# Editing a minibinder against the acetyltransferase YdaF

The target is the ribosomal N-acetyltransferase YdaF from an unclassified Candidatus Izimaplasma, or possibly one domain of it. The site centres on a helix and the loop before it, where aromatic side chains lie among charged ones.

Target sequence: MIQPSLEYLKDLPIKDLGDIVLRPVLYEDYKDIYKYGSDEKVTRTLMWDTFKDLSEAIYSVKNVFLNRPEKGVPSAYAIVFKENSQMIGTCDIFKINWDTLVGEIGYVLNRDYWGRGYMTLTCKALLELGFNYLKLNKINIGHMIGNTGSRRVIEKCGFKYIKNKVHPKSKIEVKEYEMTKEDYQLLK

Starting binder, 66 residues: GREPTPEEAEAAFDELQEQLRGLDPHNGDRPIAARIAEEVAQRLRDRGQPRLAAALLRGFYRSLRR

Here is the predicted structure of the unmutated complex.
């Protein structure tokens, strides 16, 4: 399968999920990204360092999130809480092999919004993006050992466990899960 | 040091992105890309912007871990 055009990766559909909306990340999101990205309780569950400076959030938006289509993956979605228009997290398919049609999902949510089912809704929306819009064959996801919240989301979405994996540079151990296109079609 | 404005951060990060044009730090070009990032950061320190230099390097190296 051929990698989609830049426009196809940039111009993602807006997804209304009830209390939250998914839209592509905007430059202006850097303040809200800094708010949760500087929270050690949030970043402790991720494989990256807590932001120390507002400029680090600007770097993330400008050089990472907004640059994703140039790297051959779809735009990162901002998770927006409708009631107050606050941007409360990101979610994306941040790694895709266009020869095998295998993608990998990542997400993060502002701690004040945990425990409301929003990550499950978001993860299901990313499955739709990957399987229906991008025509992927398989989607992978993982969580750090001990991350019970992410494990519950992964299980609720219907992923199947594959293995534990140790990342070679960080030495962080994660559990890896997969969903095939066939698995996804059976869940409908 | 003084906290940089968003405009100063944007300008510095645009410069880095332009100098990295055509390089793939994830695939064989890491030593060259790292040298460029360190040079841009050093110019920022020389101009009295050590906080921005630090933020640029933390962002660059963080992006390589994904």
């Amino acid at each position: 399968m051929i990698q989609p055009s830049l426009e196809y990766l940039k111009d993602l559909p807006i997804k209304d999920l009830g209390d939250i909306v998914l839209r592509p990340v905007l430059y202006e999101d850097y303040k809200d990204i800094y708010k949760y990205g500087s929270d050690e309780k949030v970043t402790r569950t991720l494989m990256w360092d807590t932001f120390k400076d507002l400029s680090e959030a600007i770097y993330s938006v400008k050089n990472v999130f907004l640059n994703r289509p140039e790297k051959g993956v779809p735009s990162a979605y901002a998770i927006v809480f409708k009631e107050n228009s606050q941007m409360i997290g990101t979610c994306d398919i941040f790694k895709i092999n266009w020869d095998t049609l295998v993608g990998e999902i990542g997400y993060v949510l502002n701690r004040d919004y945990w425990g409301r089912g929003y990550m499950t809704l978001t993860c299901k929306a990313l499955l739709e993006l990957g399987f229906n819009y991008l025509k992927l064959n398989k989607i992978n996801i993982g969580h750090m050992i001990g991350n019970t919240g992410s494990r519950r989301v992964i299980e609720k979405c219907g992923f199947k466990y594959i293995k534990n994996k140790v990342h070679p540079k960080s030495k962080i151990e994660v559990k890896e899960y997969e969903m095939t296109k066939e698995d996804y079609q059976l869940l409908k | 040091g003084r906290e940089p404005t968003p405009e100063e951060a944007e300008a510095a990060f645009d410069e880095l992105q332009e100098q990295l044009r055509g390089l793939d730090p994830h695939n064989g070009d890491r030593p060259i890309a790292a040298r460029i990032a360190e040079e841009v950061a050093q110019r920022l320190r020389d101009r009295g912007q050590p906080r921005l230099a630090a933020a640029l390097l933390r962002g660059f190296y963080r992006s390589l871990r994904r």

At the start, the binder's first helix lies against target Ile58, Tyr59 and Lys62, while arginines on its third helix meet target Asp49, Asp53 and Glu56. All structures and binding changes here are computed predictions, not measurements.

## E3R

Is there any binding benefit from E3R?

No benefit and no harm are predicted. Glu3, in the binder's opening loop, sits near the like charge of target Asp53, and arginine turns that into a salt bridge. A charge pair on a flexible end may be worth little. The edit is not kept.

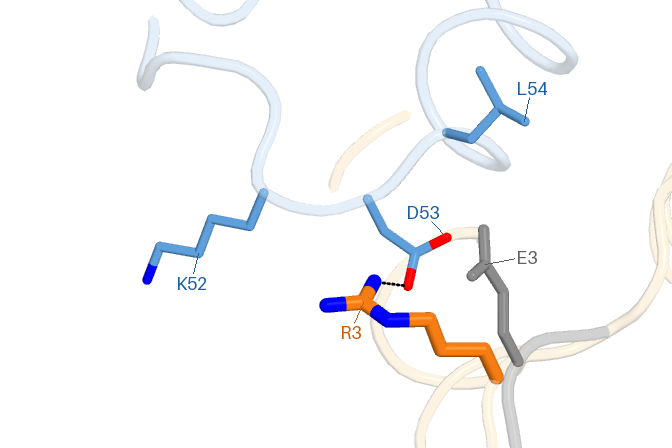
E3R beside target Lys52, Asp53 and Leu54, with the old side chain gray, the new one orange and target residues blue. Dashes in these pictures mark polar contacts in a single prediction; the text goes by what most predictions agree on, which may be fewer bonds.

## G1M/P6V/R51E

If G1M/P6V/R51E goes into the binder, is the complex more or less stable?

Less stable, by prediction, with no reliable placement of the binder. Beforehand, binder Gly1 has no lasting contact, Pro6 rests on target Tyr30 and Ile58, and binder Arg51 pairs with target Asp53. Glutamate could repel that aspartate, though its effect is not isolated. All three edits are dropped.

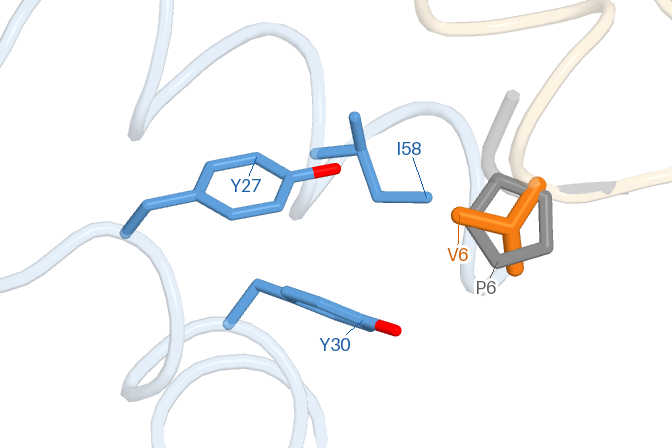
P6V with target Tyr27, Tyr30 and Ile58.

## F60M/R65Y/R66Q

Briefly, what does F60M/R65Y/R66Q do to binding?

It impairs predicted binding and is set aside. Near the binder's C-terminus, Met60 gains a backbone hydrogen bond to target Tyr59, but Tyr65 loses the arginine's salt bridge to target Asp49, and Gln66 leaves target Phe94. Binder Arg58 picks up Asp49, while binder Glu10 parts from target Tyr27. The losses seem to outweigh the gains.

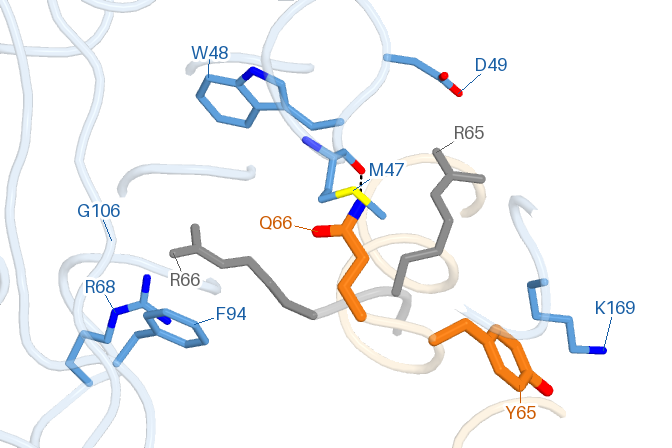
R65Y and R66Q with target residues including Trp48, Asp49, Arg68 and Phe94.

## E10Y/G59W

Does E10Y/G59W bring any binding benefit?

None; it is a large predicted liability and is discarded. Binder Glu10 hydrogen-bonds to target Tyr27 and lies against Lys62, while binder Gly59, in the third helix, grazes target Tyr59. The new contacts are uncertain, but tryptophan may be too bulky for the space a glycine occupies.

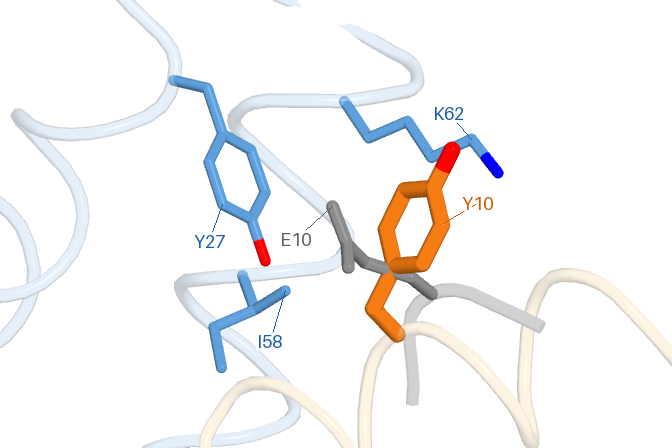
E10Y with target Tyr27, Ile58 and Lys62.

## R66Q

With R66Q alone, is the complex more or less stable?

About equally stable in the model. The binder's last residue gives up its contact with target Phe94, escapes the like charge of target Arg68 and now brushes target Trp48 and Val64. This suggests that the earlier F60M/R65Y/R66Q penalty involves the other two edits. The starting binder remains the best design so far.

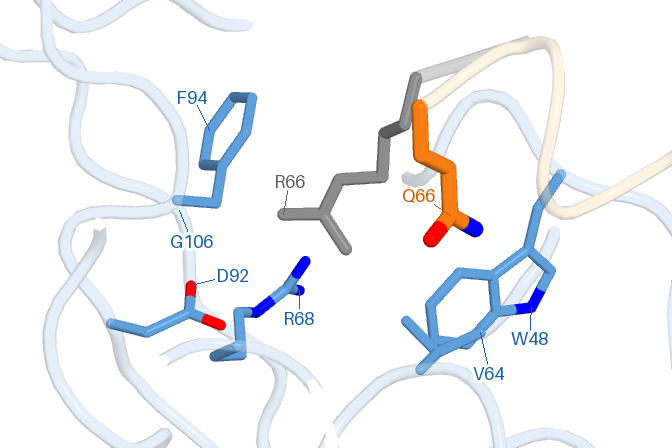
R66Q among target residues including Trp48, Val64, Arg68 and Phe94.

## D14L/R51F

In short, how does D14L/R51F affect binding?

It is predicted to impair it severely. Both edits replace a charged partner with a hydrophobic side chain: binder Asp14 pairs with target Lys62, and binder Arg51 with target Asp53. Losing these salt bridges may be why the model no longer settles on an arrangement. Neither edit stays.

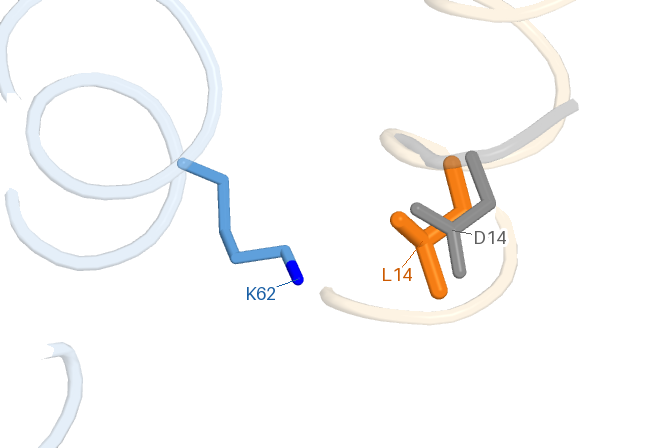
D14L beside target Lys62.

## E3L/F60A

Is anything gained in binding from E3L/F60A?

Nothing; the prediction is far worse, and the pair is dropped. The old contacts hardly explain this, since binder Glu3 only sits near target Asp53 and binder Phe60 only skims target Tyr59. The new ones are unresolved. Perhaps the phenylalanine supports the binder's own fold in a way alanine cannot.

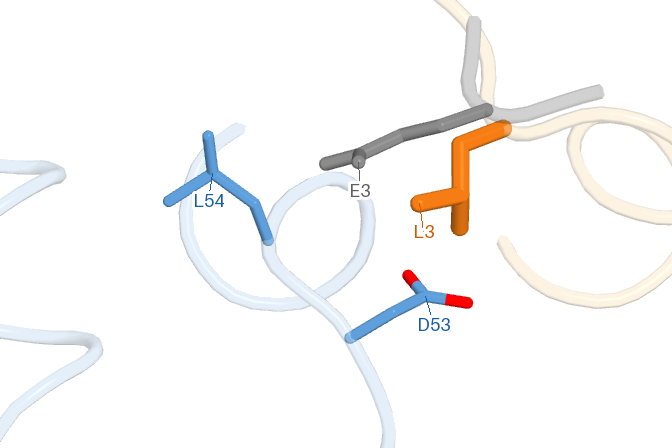
E3L with target Asp53 and Leu54.

## F13W/R62S

Would F13W/R62S make the complex more or less stable?

Much less stable, the model predicts, with no dependable geometry. Binder Phe13 nestles against target Ser55, Ile58 and Tyr59. Binder Arg62 lies on target Trp48 and Phe51, hydrogen-bonds to the Asp49 backbone and pairs with Glu56. Tryptophan may crowd the first spot, and serine lacks the reach and charge for the second. Both are rejected.

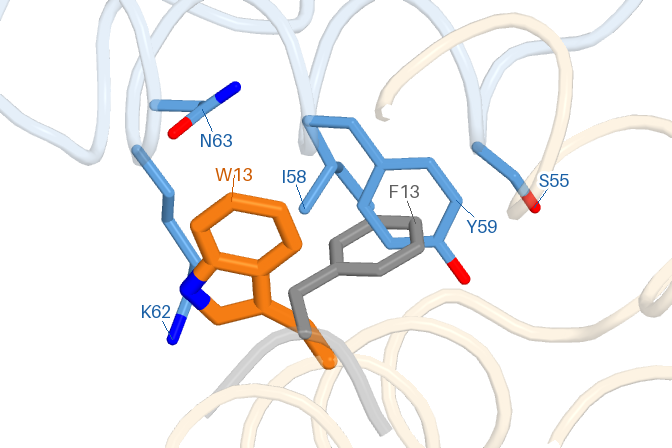
F13W with target Ser55, Ile58, Tyr59, Lys62 and Asn63.

## L56F

Briefly, L56F and binding?

It greatly impairs predicted binding and is not kept. Leu56, in the binder's third helix, makes only glancing contact with target Tyr59, yet this single edit leaves the binder's placement uncertain. So light a contact does not explain the result. The larger, rigid ring may disturb how the binder's helices fit together.

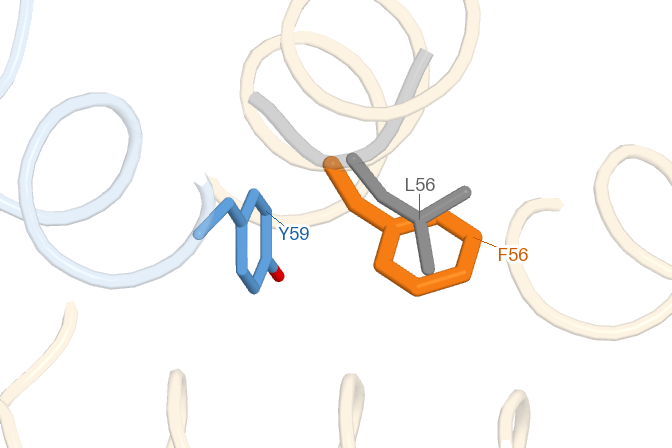
L56F beside target Tyr59.

## P4S/L16V/R66L

Any binding benefit from P4S/L16V/R66L?

None; it is a heavy computed liability, with no clear bound arrangement. Originally, binder Pro4 brushes target Ser55, binder Leu16 leans on target Tyr59 and binder Arg66 on target Phe94. Valine is shorter than leucine and less suited to a helix, which may matter, but the edits cannot be separated. None is kept.

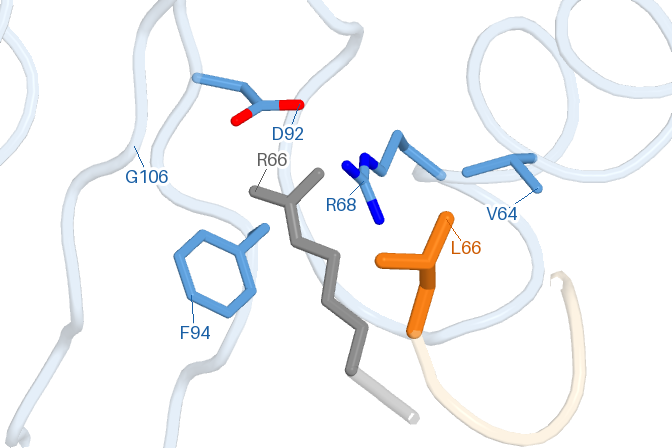
R66L with target residues including Val64, Arg68, Asp92 and Phe94.

## G59S

If G59S goes into the binder, is the complex more or less stable?

More stable, by prediction. Where glycine only grazes target Tyr59, serine sits against it. Binder Arg51 also closes in on target Asp53, and binder Arg58 gains a salt bridge to that aspartate. A small side chain seems to fill a gap that tryptophan may have overfilled. This becomes the best design so far, and G59S carries forward.

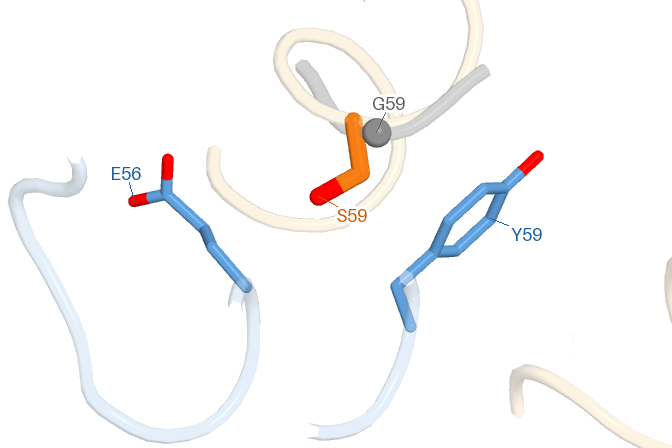
G59S with target Glu56 and Tyr59.

## A9L/E10L/L56K

What does A9L/E10L/L56K do to binding?

It sharply impairs modelled binding, leaving the new contacts unknown. Binder Ala9 lies close to target Ser55 and Ile58, where leucine may not fit. Binder Leu10 cannot keep the glutamate's hydrogen bond to target Tyr27, and Lys56 puts charge where the binder may need leucine for its fold. All three are discarded.

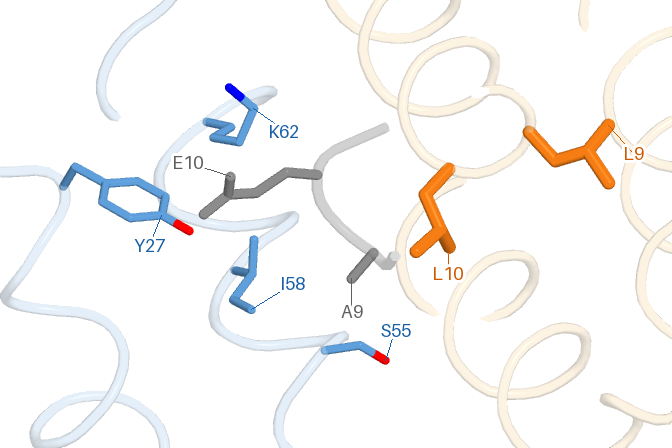
A9L and E10L, laid onto the earlier design's pose, with target Tyr27, Ser55, Ile58 and Lys62.

## P6V/E10Y/R47K

Is there any binding benefit from P6V/E10Y/R47K?

Yes, a predicted benefit, and all three edits join G59S in the best design so far. Binder Tyr10 loses the glutamate's hydrogen bond but still lies against target Tyr27 and Lys62, where a ring may offer a broader surface. Binder Val6 touches target Ile58 as proline did, and Lys47, in the second helix, makes no lasting contact.

Nearby, binder Asp14 settles against target Lys62 and binder Leu16 against target Tyr59, while binder Gln17 moves its hydrogen bond from target Asn63 to the Lys62 backbone. No single edit can be credited. The result does cast suspicion on the earlier partners of P6V and E10Y, although the background now differs.

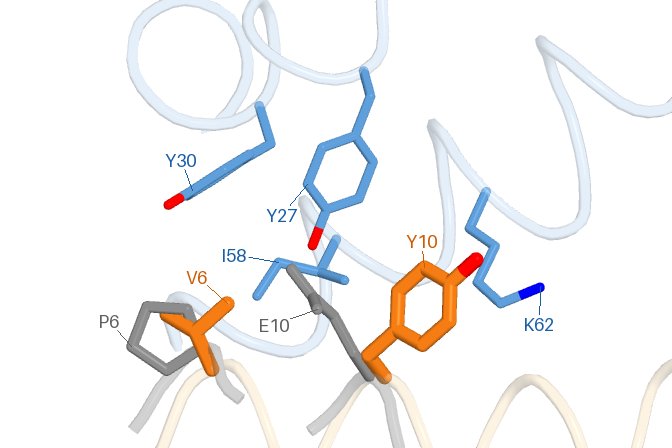
P6V and E10Y with target Tyr27, Tyr30, Ile58 and Lys62.

## P25E

Does P25E leave the complex more or less stable?

Far less stable in the prediction, so proline stays. Pro25, in the loop after the binder's first helix, just reaches target Lys71. Glutamate might be expected to pair with that lysine, but no trustworthy complex emerges. The contacts offer no explanation; proline's rigidity may help shape the loop.

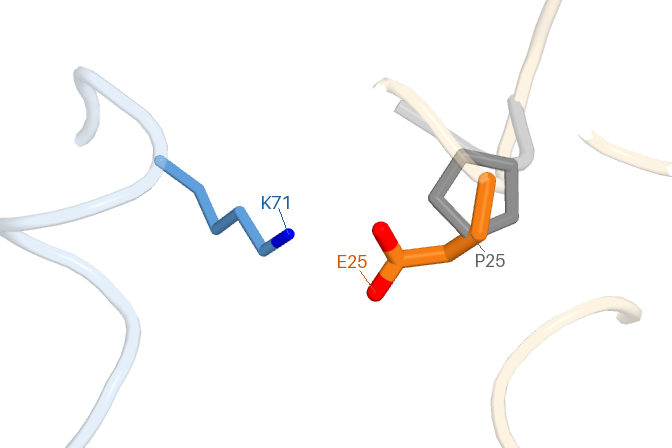
P25E, laid onto the earlier design's pose, beside target Lys71.

## F13R/R62N/R65N

Briefly, how does binding respond to F13R/R62N/R65N?

It is predicted to suffer badly, and the binder cannot be placed reliably. Binder Arg13 brings charge to the phenylalanine's seat on target Ile58 and Tyr59. Asparagine is neutral and probably too short to replace binder Arg62 at target Trp48 and Glu56, or binder Arg65 in its hydrogen bond to the target Met47 backbone. The edits are dropped.

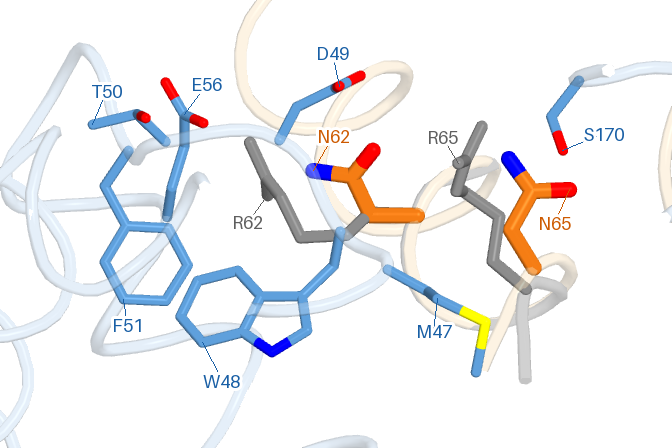
R62N and R65N, laid onto the earlier design's pose, near target Met47, Trp48, Asp49, Phe51 and Glu56.

## L23I/R58N/R62L

Does L23I/R58N/R62L offer any binding benefit?

None; it is a major predicted liability and is left behind. Binder Leu23 only skims target Lys71, but binder Arg58 pairs with target Asp53 and Glu56, and binder Arg62 with Glu56 too. Leucine could suit the aromatic neighbours of binder position 62, yet neither replacement for arginine can form a salt bridge. With the new geometry unresolved, lost charge pairing is only a plausible cause.

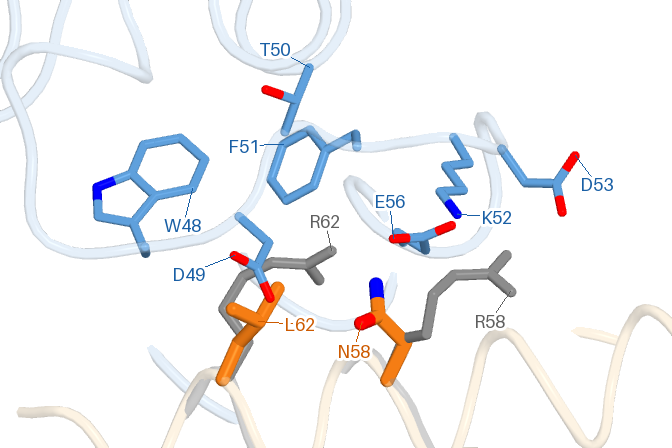
R58N and R62L, laid onto the earlier design's pose, near target Trp48, Phe51, Lys52, Asp53 and Glu56.

## F13L/L16R

With F13L/L16R in the binder, is the complex more or less stable?

Much less stable as modelled, with no convincing fit. Binder Phe13 and Leu16, a helical turn apart, both cover target Tyr59. Shrinking one and charging the other probably breaks up that hydrophobic patch, though either edit might dominate. The best design so far is unchanged.

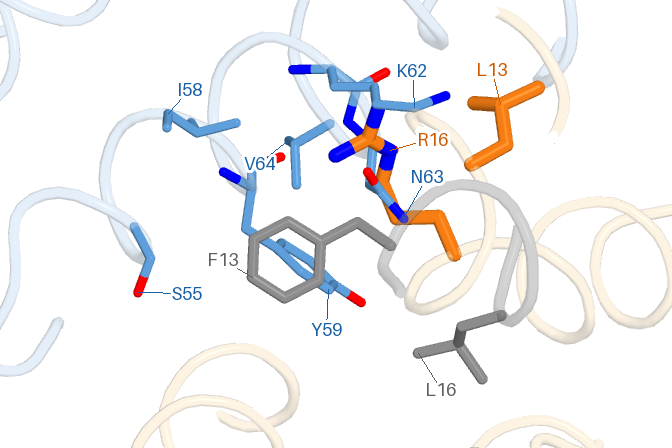
F13L and L16R, laid onto the earlier design's pose, near target Ser55, Ile58, Tyr59 and Asn63.

## V6P/L20M

In short, what does V6P/L20M do to binding?

It improves predicted binding, and both edits are kept. Binder Val6, which rests on target Ile58, reverts to a proline that only lightly touches target Tyr30 and Ile58. Binder position 20 has no lasting target contact as either leucine or methionine. The contacts do not explain the gain, which might come from proline suiting the start of a helix or from methionine fitting better within the binder.

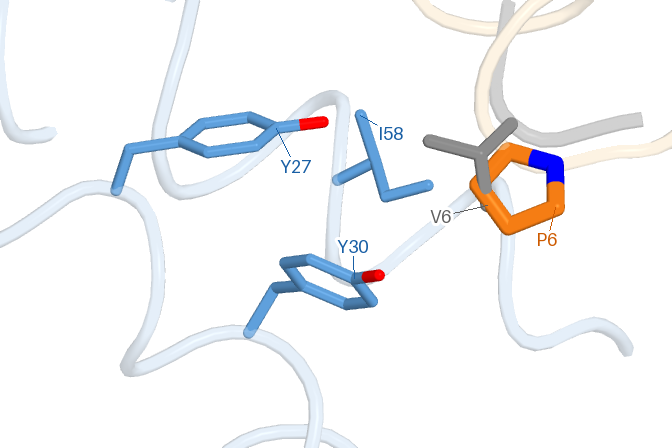
V6P with target Tyr27, Tyr30 and Ile58.

## What does this target want from a binder?

The best design overall carries E10Y/L20M/R47K/G59S. Its predicted binding is far better than the starting binder's, and its interface is modelled with confidence.

Final sequence: GREPTPEEAYAAFDELQEQMRGLDPHNGDRPIAARIAEEVAQRLRDKGQPRLAAALLRSFYRSLRR

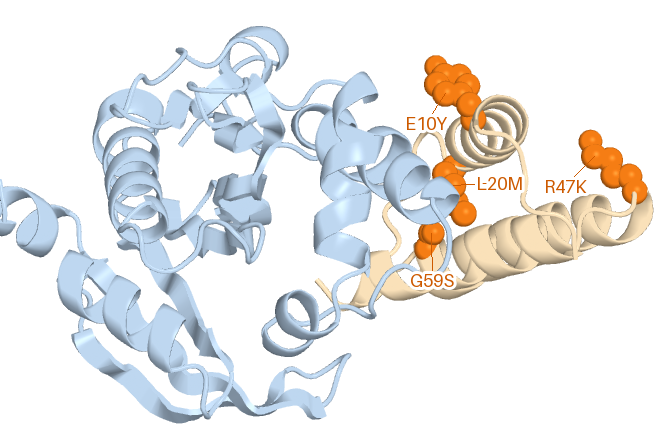
The final complex, with the target pale blue, the binder pale orange and side chains that differ from the start as orange spheres.

On the binder's first helix, the predictions favor a hydrophobic patch of Phe13 and Leu16 over target Ile58 and Tyr59. Beside it, binder Tyr10 lies against target Tyr27 and Lys62, and binder Asp14 and Gln17 give that lysine polar partners.

On the third helix, they favor long, positive side chains: binder Arg51, Arg58, Arg62 and Arg65 face target Asp49, Asp53 and Glu56, with Arg62 also lying across target Trp48 and Phe51. Every design that replaces one of these arginines or Phe13 fares worse, though always with other edits present. The clearest single lesson is a small side chain, serine, at binder position 59 against target Tyr59.

The predictions give no reward to E3R or R66Q at the binder's ends. They argue against removing the central salt bridges, charging the hydrophobic patch and, probably, putting bulk at binder position 59. They also favor leaving binder Pro25, Leu56 and perhaps Phe60 alone, since residues that scarcely reach the target may still hold the binder in shape.